User: What is the target?

Advisor: It is a DUF5611 domain-containing protein from the Parcubacteria group, possibly just one domain of it. The site is an exposed strand beside a highly charged helix.

User: The target sequence is: MQNDIREARPSTLGVAHMREEHRNAFASVVAEVGGFTFDQDSSTARLELGATEVVASAHSDDKHEFFKVTTRTKSEIRGVTADSEDILHPDRFRRVLEERKRRALATATGGT

The starting minibinder is: NEEVEEELVELEGGEIIKVITIKIVEEEDDEKVEVTIVIIIDENGKIVMITITKTTYEKEDGNWYMRKDEIRIDN

The predicted pose of the binder on its target:
Amino acid sequence: MQNDIREARPSTLGVAHMREEHRNAFASVVAEVGGFTFDQDSSTARLELGATEVVASAHSDDKHEFFKVTTRTKSEIRGVTADSEDILHPDRFRRVLEERKRRALATATGGT
Amino acid sequence: NEEVEEELVELEGGEIIKVITIKIVEEEDDEKVEVTIVIIIDENGKIVMITITKTTYEKEDGNWYMRKDEIRIDN
Repeated sequence: MQNDIREARPSTLGVAHMREEHRNAFASVVAEVGGFTFDQDSSTARLELGATEVVASAHSDDKHEFFKVTTRTKSEIRGVTADSEDILHPDRFRRVLEERKRRALATATGGT
Repeated sequence: NEEVEEELVELEGGEIIKVITIKIVEEEDDEKVEVTIVIIIDENGKIVMITITKTTYEKEDGNWYMRKDEIRIDN
């Protein structure tokens, strides 16, 4: 039973055991920064600006509560992709999310 | 500190590729920066992929924070 991956992880398919305060902090920052499409069930927010996708998410594991911000940009140069990932404690989340949105907007409006 | 590895890898179908991995690590009291470059070369000697990954770990108030940036070039 416990070696069967399908049975060992049924609770990971759409249920996140996360403190409500952590979820609320995530949602508040995402709403304040603005422009994201928010999925409450997964605590994930997504923003597409031109060639860049910005994804923010709230996470909790056995030891830590944190936020993640990832970006993916497809370059004008064919075959080139740039990715980033930030693992953040709450005190940095707003600043990093604002920065990533700002950079994505700059790229979309013709940064060279 | 720099580490370079070179490995020949046999794929399904019998093709043998060369994988070169270059890892550069610099560490200070409150910061660690790790740069990894992976180069894949096909059996004809052509570069088919280059990945450059920079991972920065910062320490603040006893906690580590991580930022990873990656550029991937496919030929």

How do they meet?

Advisor: The binder's fifth strand pairs with the target's G79 to I87 through backbone hydrogen bonds, while binder side chains reach the target helix around R92, E99 and R100. All structures and outcomes here are computed predictions, with nothing measured. Each step edits the binder and is compared with the baseline, the best design so far.

User: The first step is Y65F, R67S and I71L. Y65 rests on target L88, H89 and R92, R67 salt-bridges target D86 and E99, and I71 grazes the target strand. Is predicted binding up, down or flat?

Advisor: Down, with no reliable pose. Serine cannot replace arginine's salt bridges, a plausible cause, though the edits are not separated.

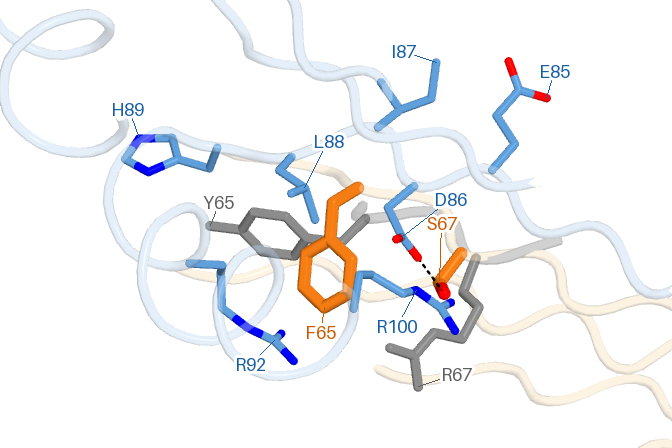
R67S and Y65F near target D86, H89 and R92, with old side chains gray, new ones orange and target residues blue. In every panel, a dashed line is a polar contact in that particular model; some don't hold up in repeat predictions, and the text doesn't count them.

User: Next are D61N and E70R. D61 has no steady contact, and E70 bonds to target D83's backbone, close to its negative side chain. Is predicted binding tighter or looser?

Advisor: Tighter in the prediction, and this becomes the baseline. R70 keeps the backbone bond, packs against target D83 and salt-bridges it, while N61 only brushes target D91. Turning repulsion into attraction probably helps, although both edits arrive together.

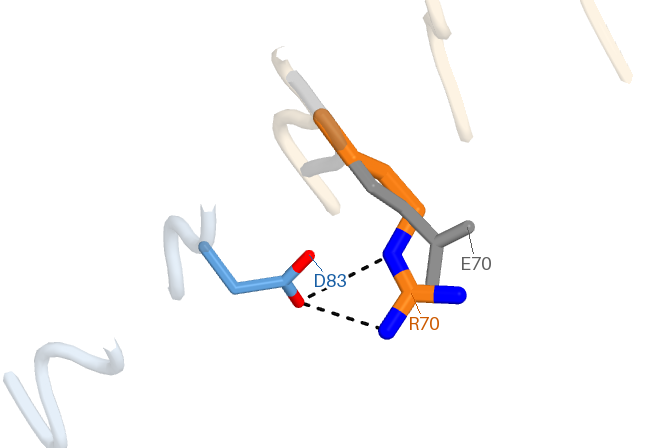
E70R beside target D83.

User: Take K32R, N63S and D74I. K32 makes no steady contact, N63 leans on target H89, and D74 bonds to target G79's backbone. Does this outperform the baseline?

Advisor: No, it is predicted to underperform. S63 hydrogen-bonds to target R92, I74 keeps the backbone bond, and binder W64 gains packing. However, binder D69 loses its bridge to target R100 and binder M66 leaves target E85, which may outweigh those gains.

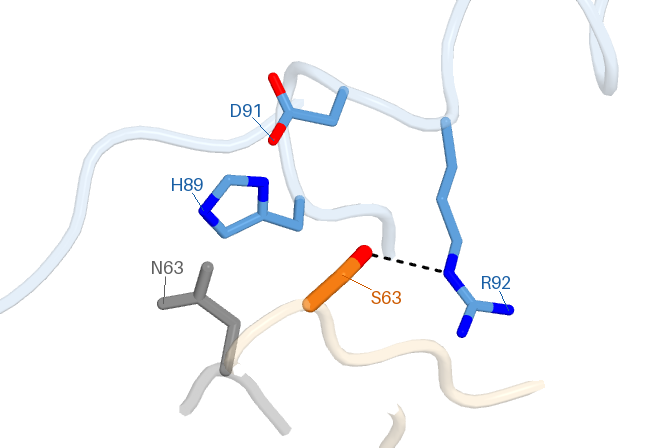
N63S near target H89, D91 and R92.

User: Do G13N, N63S and I73M make the binder less effective? G13 has no steady contact, N63 touches target H89, and I73 sits on target V80.

Advisor: Yes, less effective in the prediction. S63 hydrogen-bonds to target D91 and R92, M73 still covers target V80, and binder W64 gains contacts. These changes do not explain the decline.

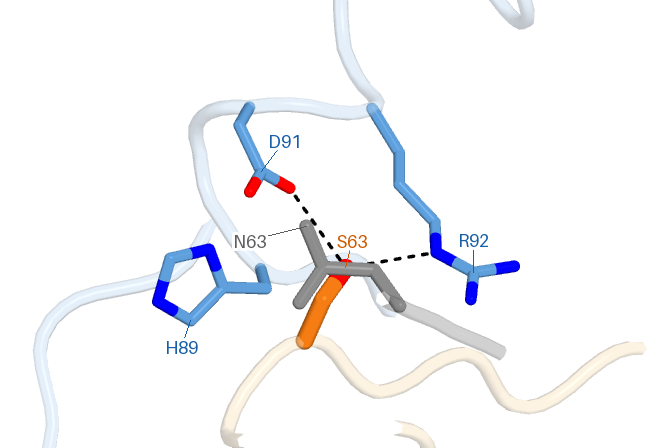
N63S with target H89, D91 and R92.

User: Would predicted binding suffer with R67Y and K68E? R67 bridges target D86 and E99, and K68 bonds to target E85's backbone.

Advisor: Yes, predicted binding suffers badly, and no dependable pose emerges. Tyrosine lacks the charge for those bridges, and E68 would put an acid beside the target's acidic strand. Either could be responsible.

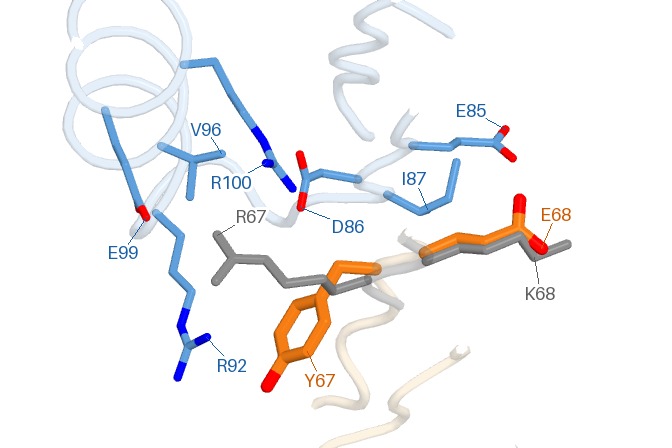
R67Y and K68E overlaid on the baseline pose, near target E85, D86 and E99.

User: Consider N63S, Y65E and D74Y. N63 touches target H89, Y65 lies against target R92, and D74 pairs with target G79. Up, down or flat?

Advisor: Far down in the prediction, with the pose uncertain. Glutamate might seem suited to a nearby arginine, but it gives up the broad packing surface of a ring. That is one possible cause among three edits.

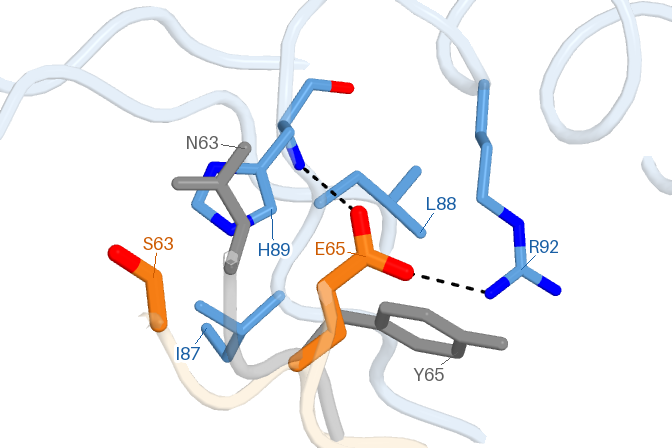
Y65E and N63S near target L88, H89 and R92.

User: What about K68Q and D69S? K68 pairs with target E85's backbone, and D69 salt-bridges target R100. Is the target expected to be held more tightly or more loosely?

Advisor: Much more loosely, by prediction, and without a trustworthy pose. Both edits remove charges that complement nearby target residues, suggesting that backbone pairing needs electrostatic support here.

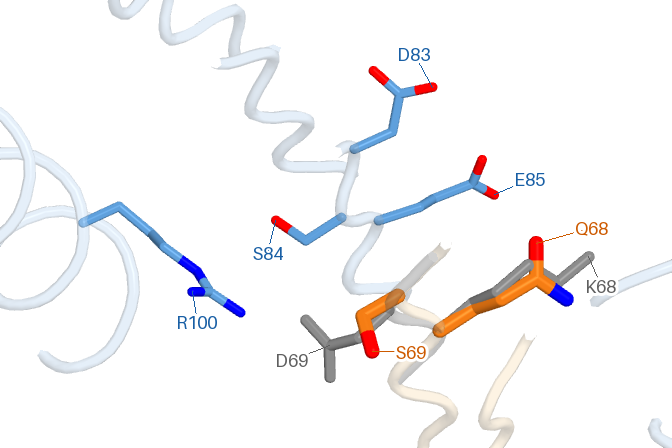
K68Q and D69S near target E85 and R100.

User: E58 and E60 both salt-bridge target R92. Does a variant with E58V and E60L beat the baseline?

Advisor: No, it is predicted to do worse. Neither hydrophobic replacement holds a steady contact, although binder N63 gains a hydrogen bond to target D91. Losing both bridges probably costs more than that bond returns.

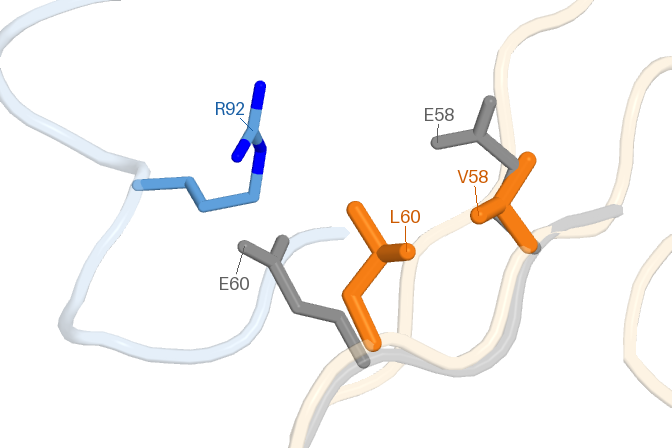
E58V and E60L beside target R92.

User: Now M66L, K68E and R72Y. M66 packs against target E85 and I87, while K68 and R72 bond to the backbone of target E85 and T81. Is the binder less effective?

Advisor: Yes, predicted to be far less effective, with no credible pose. Two positive charges disappear opposite an acidic strand and a negative one appears, so repulsion is a reasonable suspect.

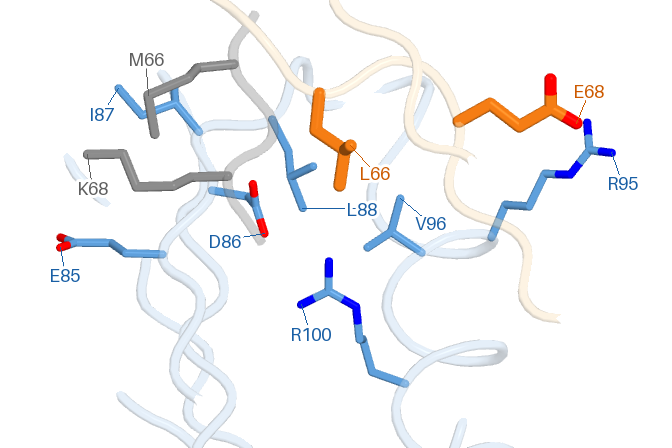
M66L and K68E near target E85, D86 and I87.

User: R67 bridges target D86 and E99, and D69 bridges target R100. Would R67D with D69Y hurt predicted binding?

Advisor: Yes, predicted binding drops steeply, and the placement is unreliable. D67 would face two acids, and Y69 cannot form a salt bridge, so the pair probably undoes the charge matching.

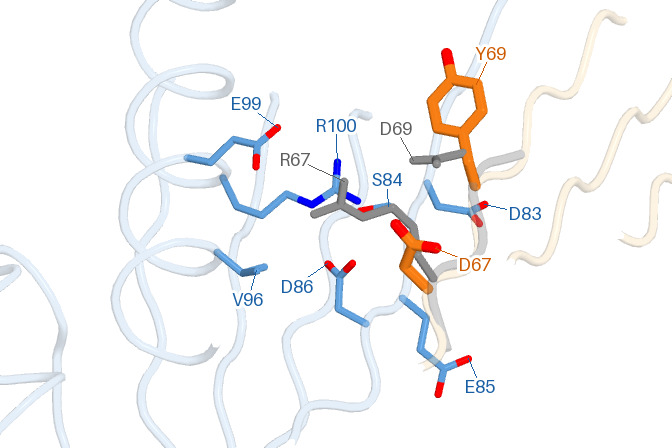
R67D and D69Y overlaid on the baseline pose, near target D86, E99 and R100.

User: Try R70L and D74N. R70 holds target D83 by both backbone and side chain, and D74 pairs with target G79. Which way does computed binding move?

Advisor: Sharply down in the prediction, with no settled pose. Leucine offers target D83 no countercharge, which may matter, but D74N could also contribute.

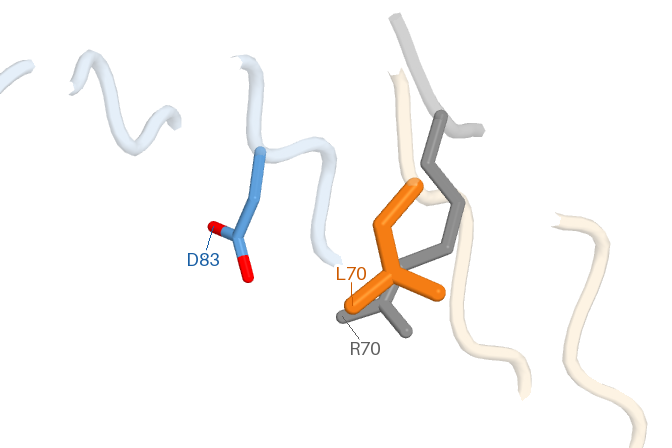
R70L beside target D83.

User: With N63S and R72Y, is modelled binding tighter or looser? N63 rests on target H89, and R72 bonds to target T81's backbone.

Advisor: Predicted to be much looser, with the pose in doubt. N63S has kept a pose in other combinations, so suspicion leans toward R72Y. Tyrosine can still make backbone bonds, so the known contacts do not explain this.

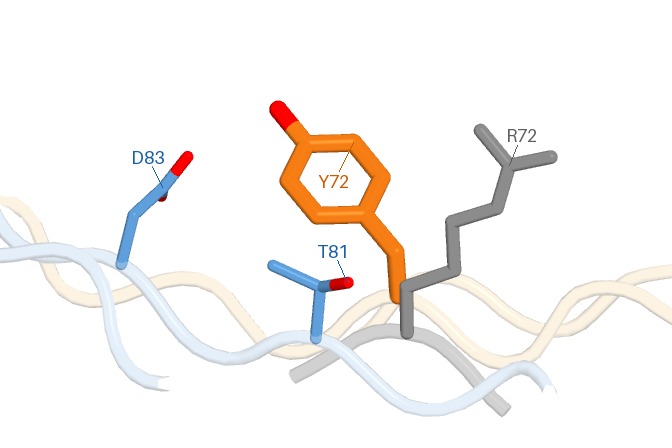
R72Y near target T81 and D83.

User: K68, R70 and D74 pair with target E85, D83 and G79, respectively, and R70 adds a salt bridge. Do K68E, R70M and D74M outperform the baseline?

Advisor: No, they are predicted to fall far short, and no reliable pose forms. Methionine has length but no charge, and E68 probably clashes electrostatically with the target's acids.

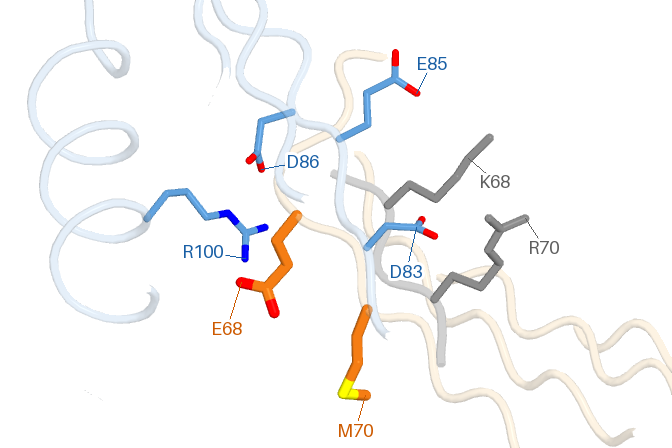
R70M and K68E overlaid on the baseline pose, near target D83 and E85.

User: Do V48A, M66E and D74N reduce effectiveness? V48 has no steady contact, M66 lies on target E85 and I87, and D74 pairs with target G79.

Advisor: Yes, predicted binding weakens, and the pose shifts. E66 and N74 keep their backbone bonds and binder W64 gains packing, but the bridges to target E99 and R100 break. E66 also stops packing against target E85, perhaps repelled by it.

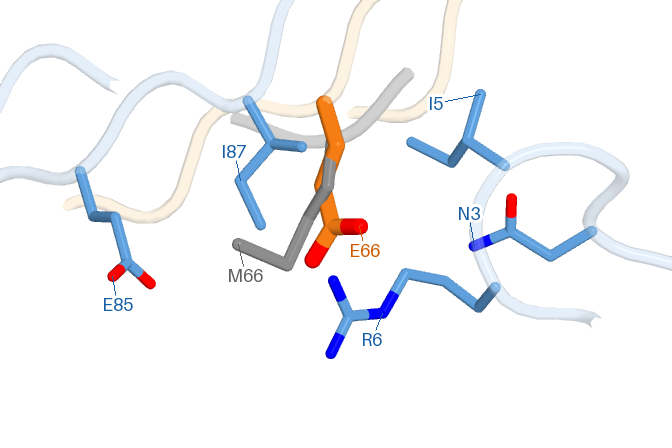
M66E near target E85 and I87.

User: Would predicted binding suffer with K32R, E60K and D74I? K32 has no steady contact, E60 bridges target R92, and D74 pairs with target G79.

Advisor: No, predicted binding improves greatly, making this the baseline. K60 salt-bridges target D91 and packs against target H89. Binder N63 moves from target H89 to target H64, and binder Y65 trades target R92 for target H64 and I87. R32 remains out of steady contact, and I74 keeps its backbone bond.

K32R and D74I lost ground earlier alongside N63S, so E60K is the likeliest contributor, though it is never tried alone. Lysine may suit this spot because it reaches target D91 while binder E58 still serves target R92.

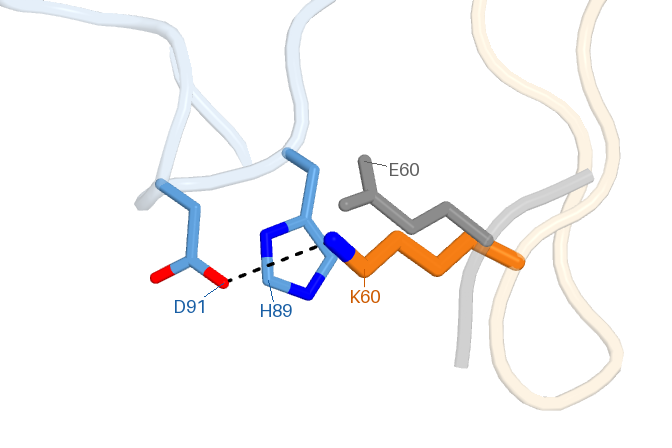
E60K near target H89 and D91, with the old binder overlaid on the new pose.

User: Next come M66V, R67G and R70M. M66 covers target E85 and I87, R67 bridges target D86 and E99 and lies on L88 and V96, and R70 bridges target D83. Up, down or flat?

Advisor: Far down, as computed, with no dependable pose. Three salt bridges become impossible, and glycine both removes packing and tends to destabilize strands. These losses probably compound.

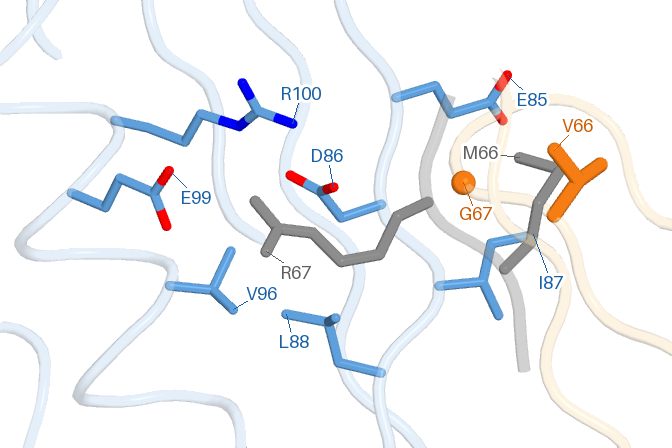
R67G and M66V overlaid on the baseline pose, near target D86, I87 and E99.

User: With Y65F, K68P and I73D, is the variant predicted to bind more tightly or more loosely? Y65 touches target H64 and I87 to H89, K68 pairs with target E85, and I73 covers target V80.

Advisor: Far more loosely in the prediction, and in a different pose. F65 grazes target R78 and V80, P68 makes a backbone hydrogen bond to target R78, and D73 has no steady contact. Proline lacks the amide hydrogen used in strand pairing, and aspartate suits valine poorly, so either could dislodge the strand.

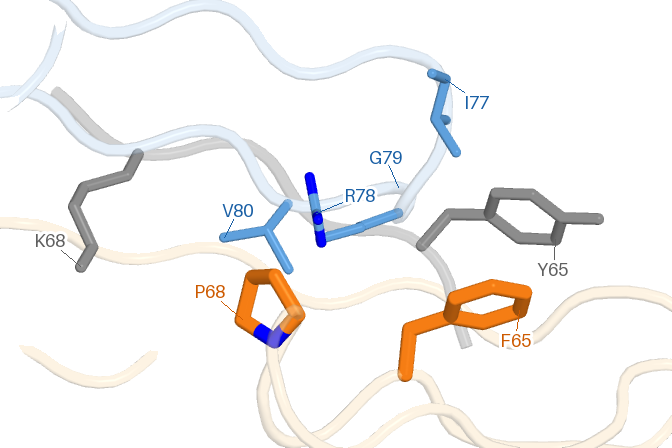
Y65F and K68P near target R78 and V80, with the old binder overlaid on the new pose.

User: E58 bridges target R92, D69 bridges target R100 and R103, and R72 pairs with target T81. Do E58Q, D69L and R72N outperform the baseline?

Advisor: No, they are predicted to underperform badly, leaving the pose uncertain. Both acids that grip the target helix's arginines are neutralized, a likely cause, though R72N may share the blame.

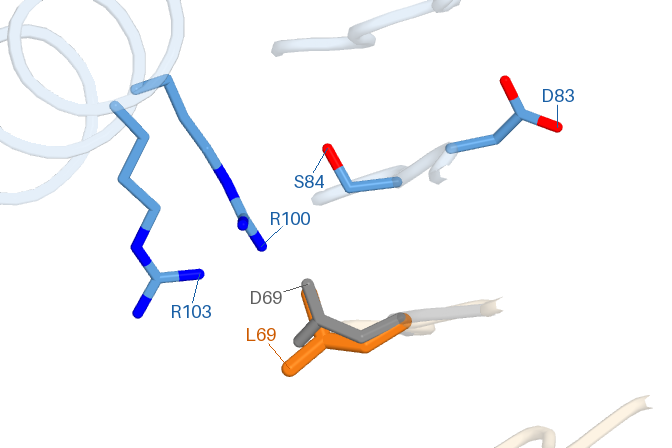
D69L overlaid on the baseline pose, near target R100 and R103.

User: Do N63W and D69W make the binder less effective? N63 touches target H64, and D69 bridges target R100 and R103.

Advisor: Yes, far less effective by prediction. W63 spreads onto target A8, R9 and P10 as well as H64, but binder Y65 loses target H64, and W69 merely skims target D83 and S84. The added bulk apparently cannot replace the salt bridges.

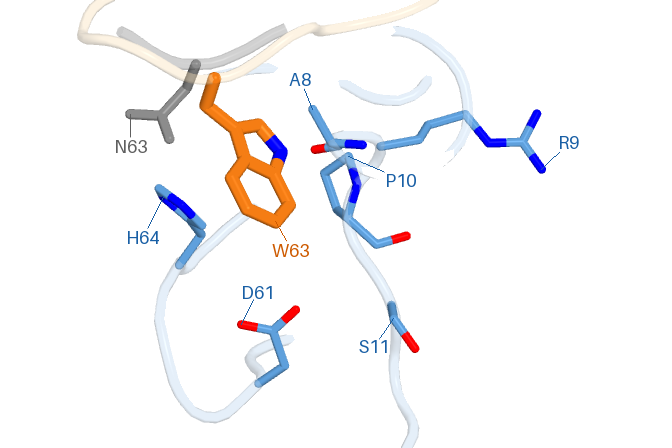
N63W near target A8, R9, P10 and H64, with the old binder overlaid on the new pose.

User: Which design is best overall?

Advisor: The one carrying K32R, E60K, D61N, E70R and D74I. Its modelled interface is confident, and it is predicted to bind far better than the start.

Its sequence is: NEEVEEELVELEGGEIIKVITIKIVEEEDDERVEVTIVIIIDENGKIVMITITKTTYEKKNGNWYMRKDRIRIIN

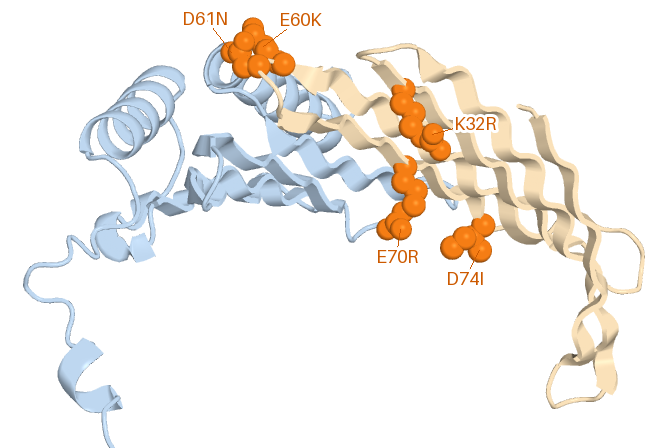
The final complex, with the target pale blue, the binder pale orange and side chains that differ from the start as orange spheres.

User: What does this target want from a binder?

Advisor: The predictions favor an unbroken edge strand, with binder positions 66, 68, 70, 72 and 74 bonding to the backbone of target I87, E85, D83, T81 and G79.

They also favor matched charges: binder R67 for target D86 and E99, R70 for target D83, K60 for target D91, E58 for target R92, and D69 for target R100 and R103. Binder Y65, M66 and I73 supply aromatic and hydrophobic packing, while position 74 can be isoleucine because its contact uses the backbone.

The predictions discourage acids at binder positions 66 to 68, proline or glycine within the strand, trading salt bridges for hydrophobic bulk, and replacing binder N63 or R72. Since every step combines edits, each single-position preference remains an inference.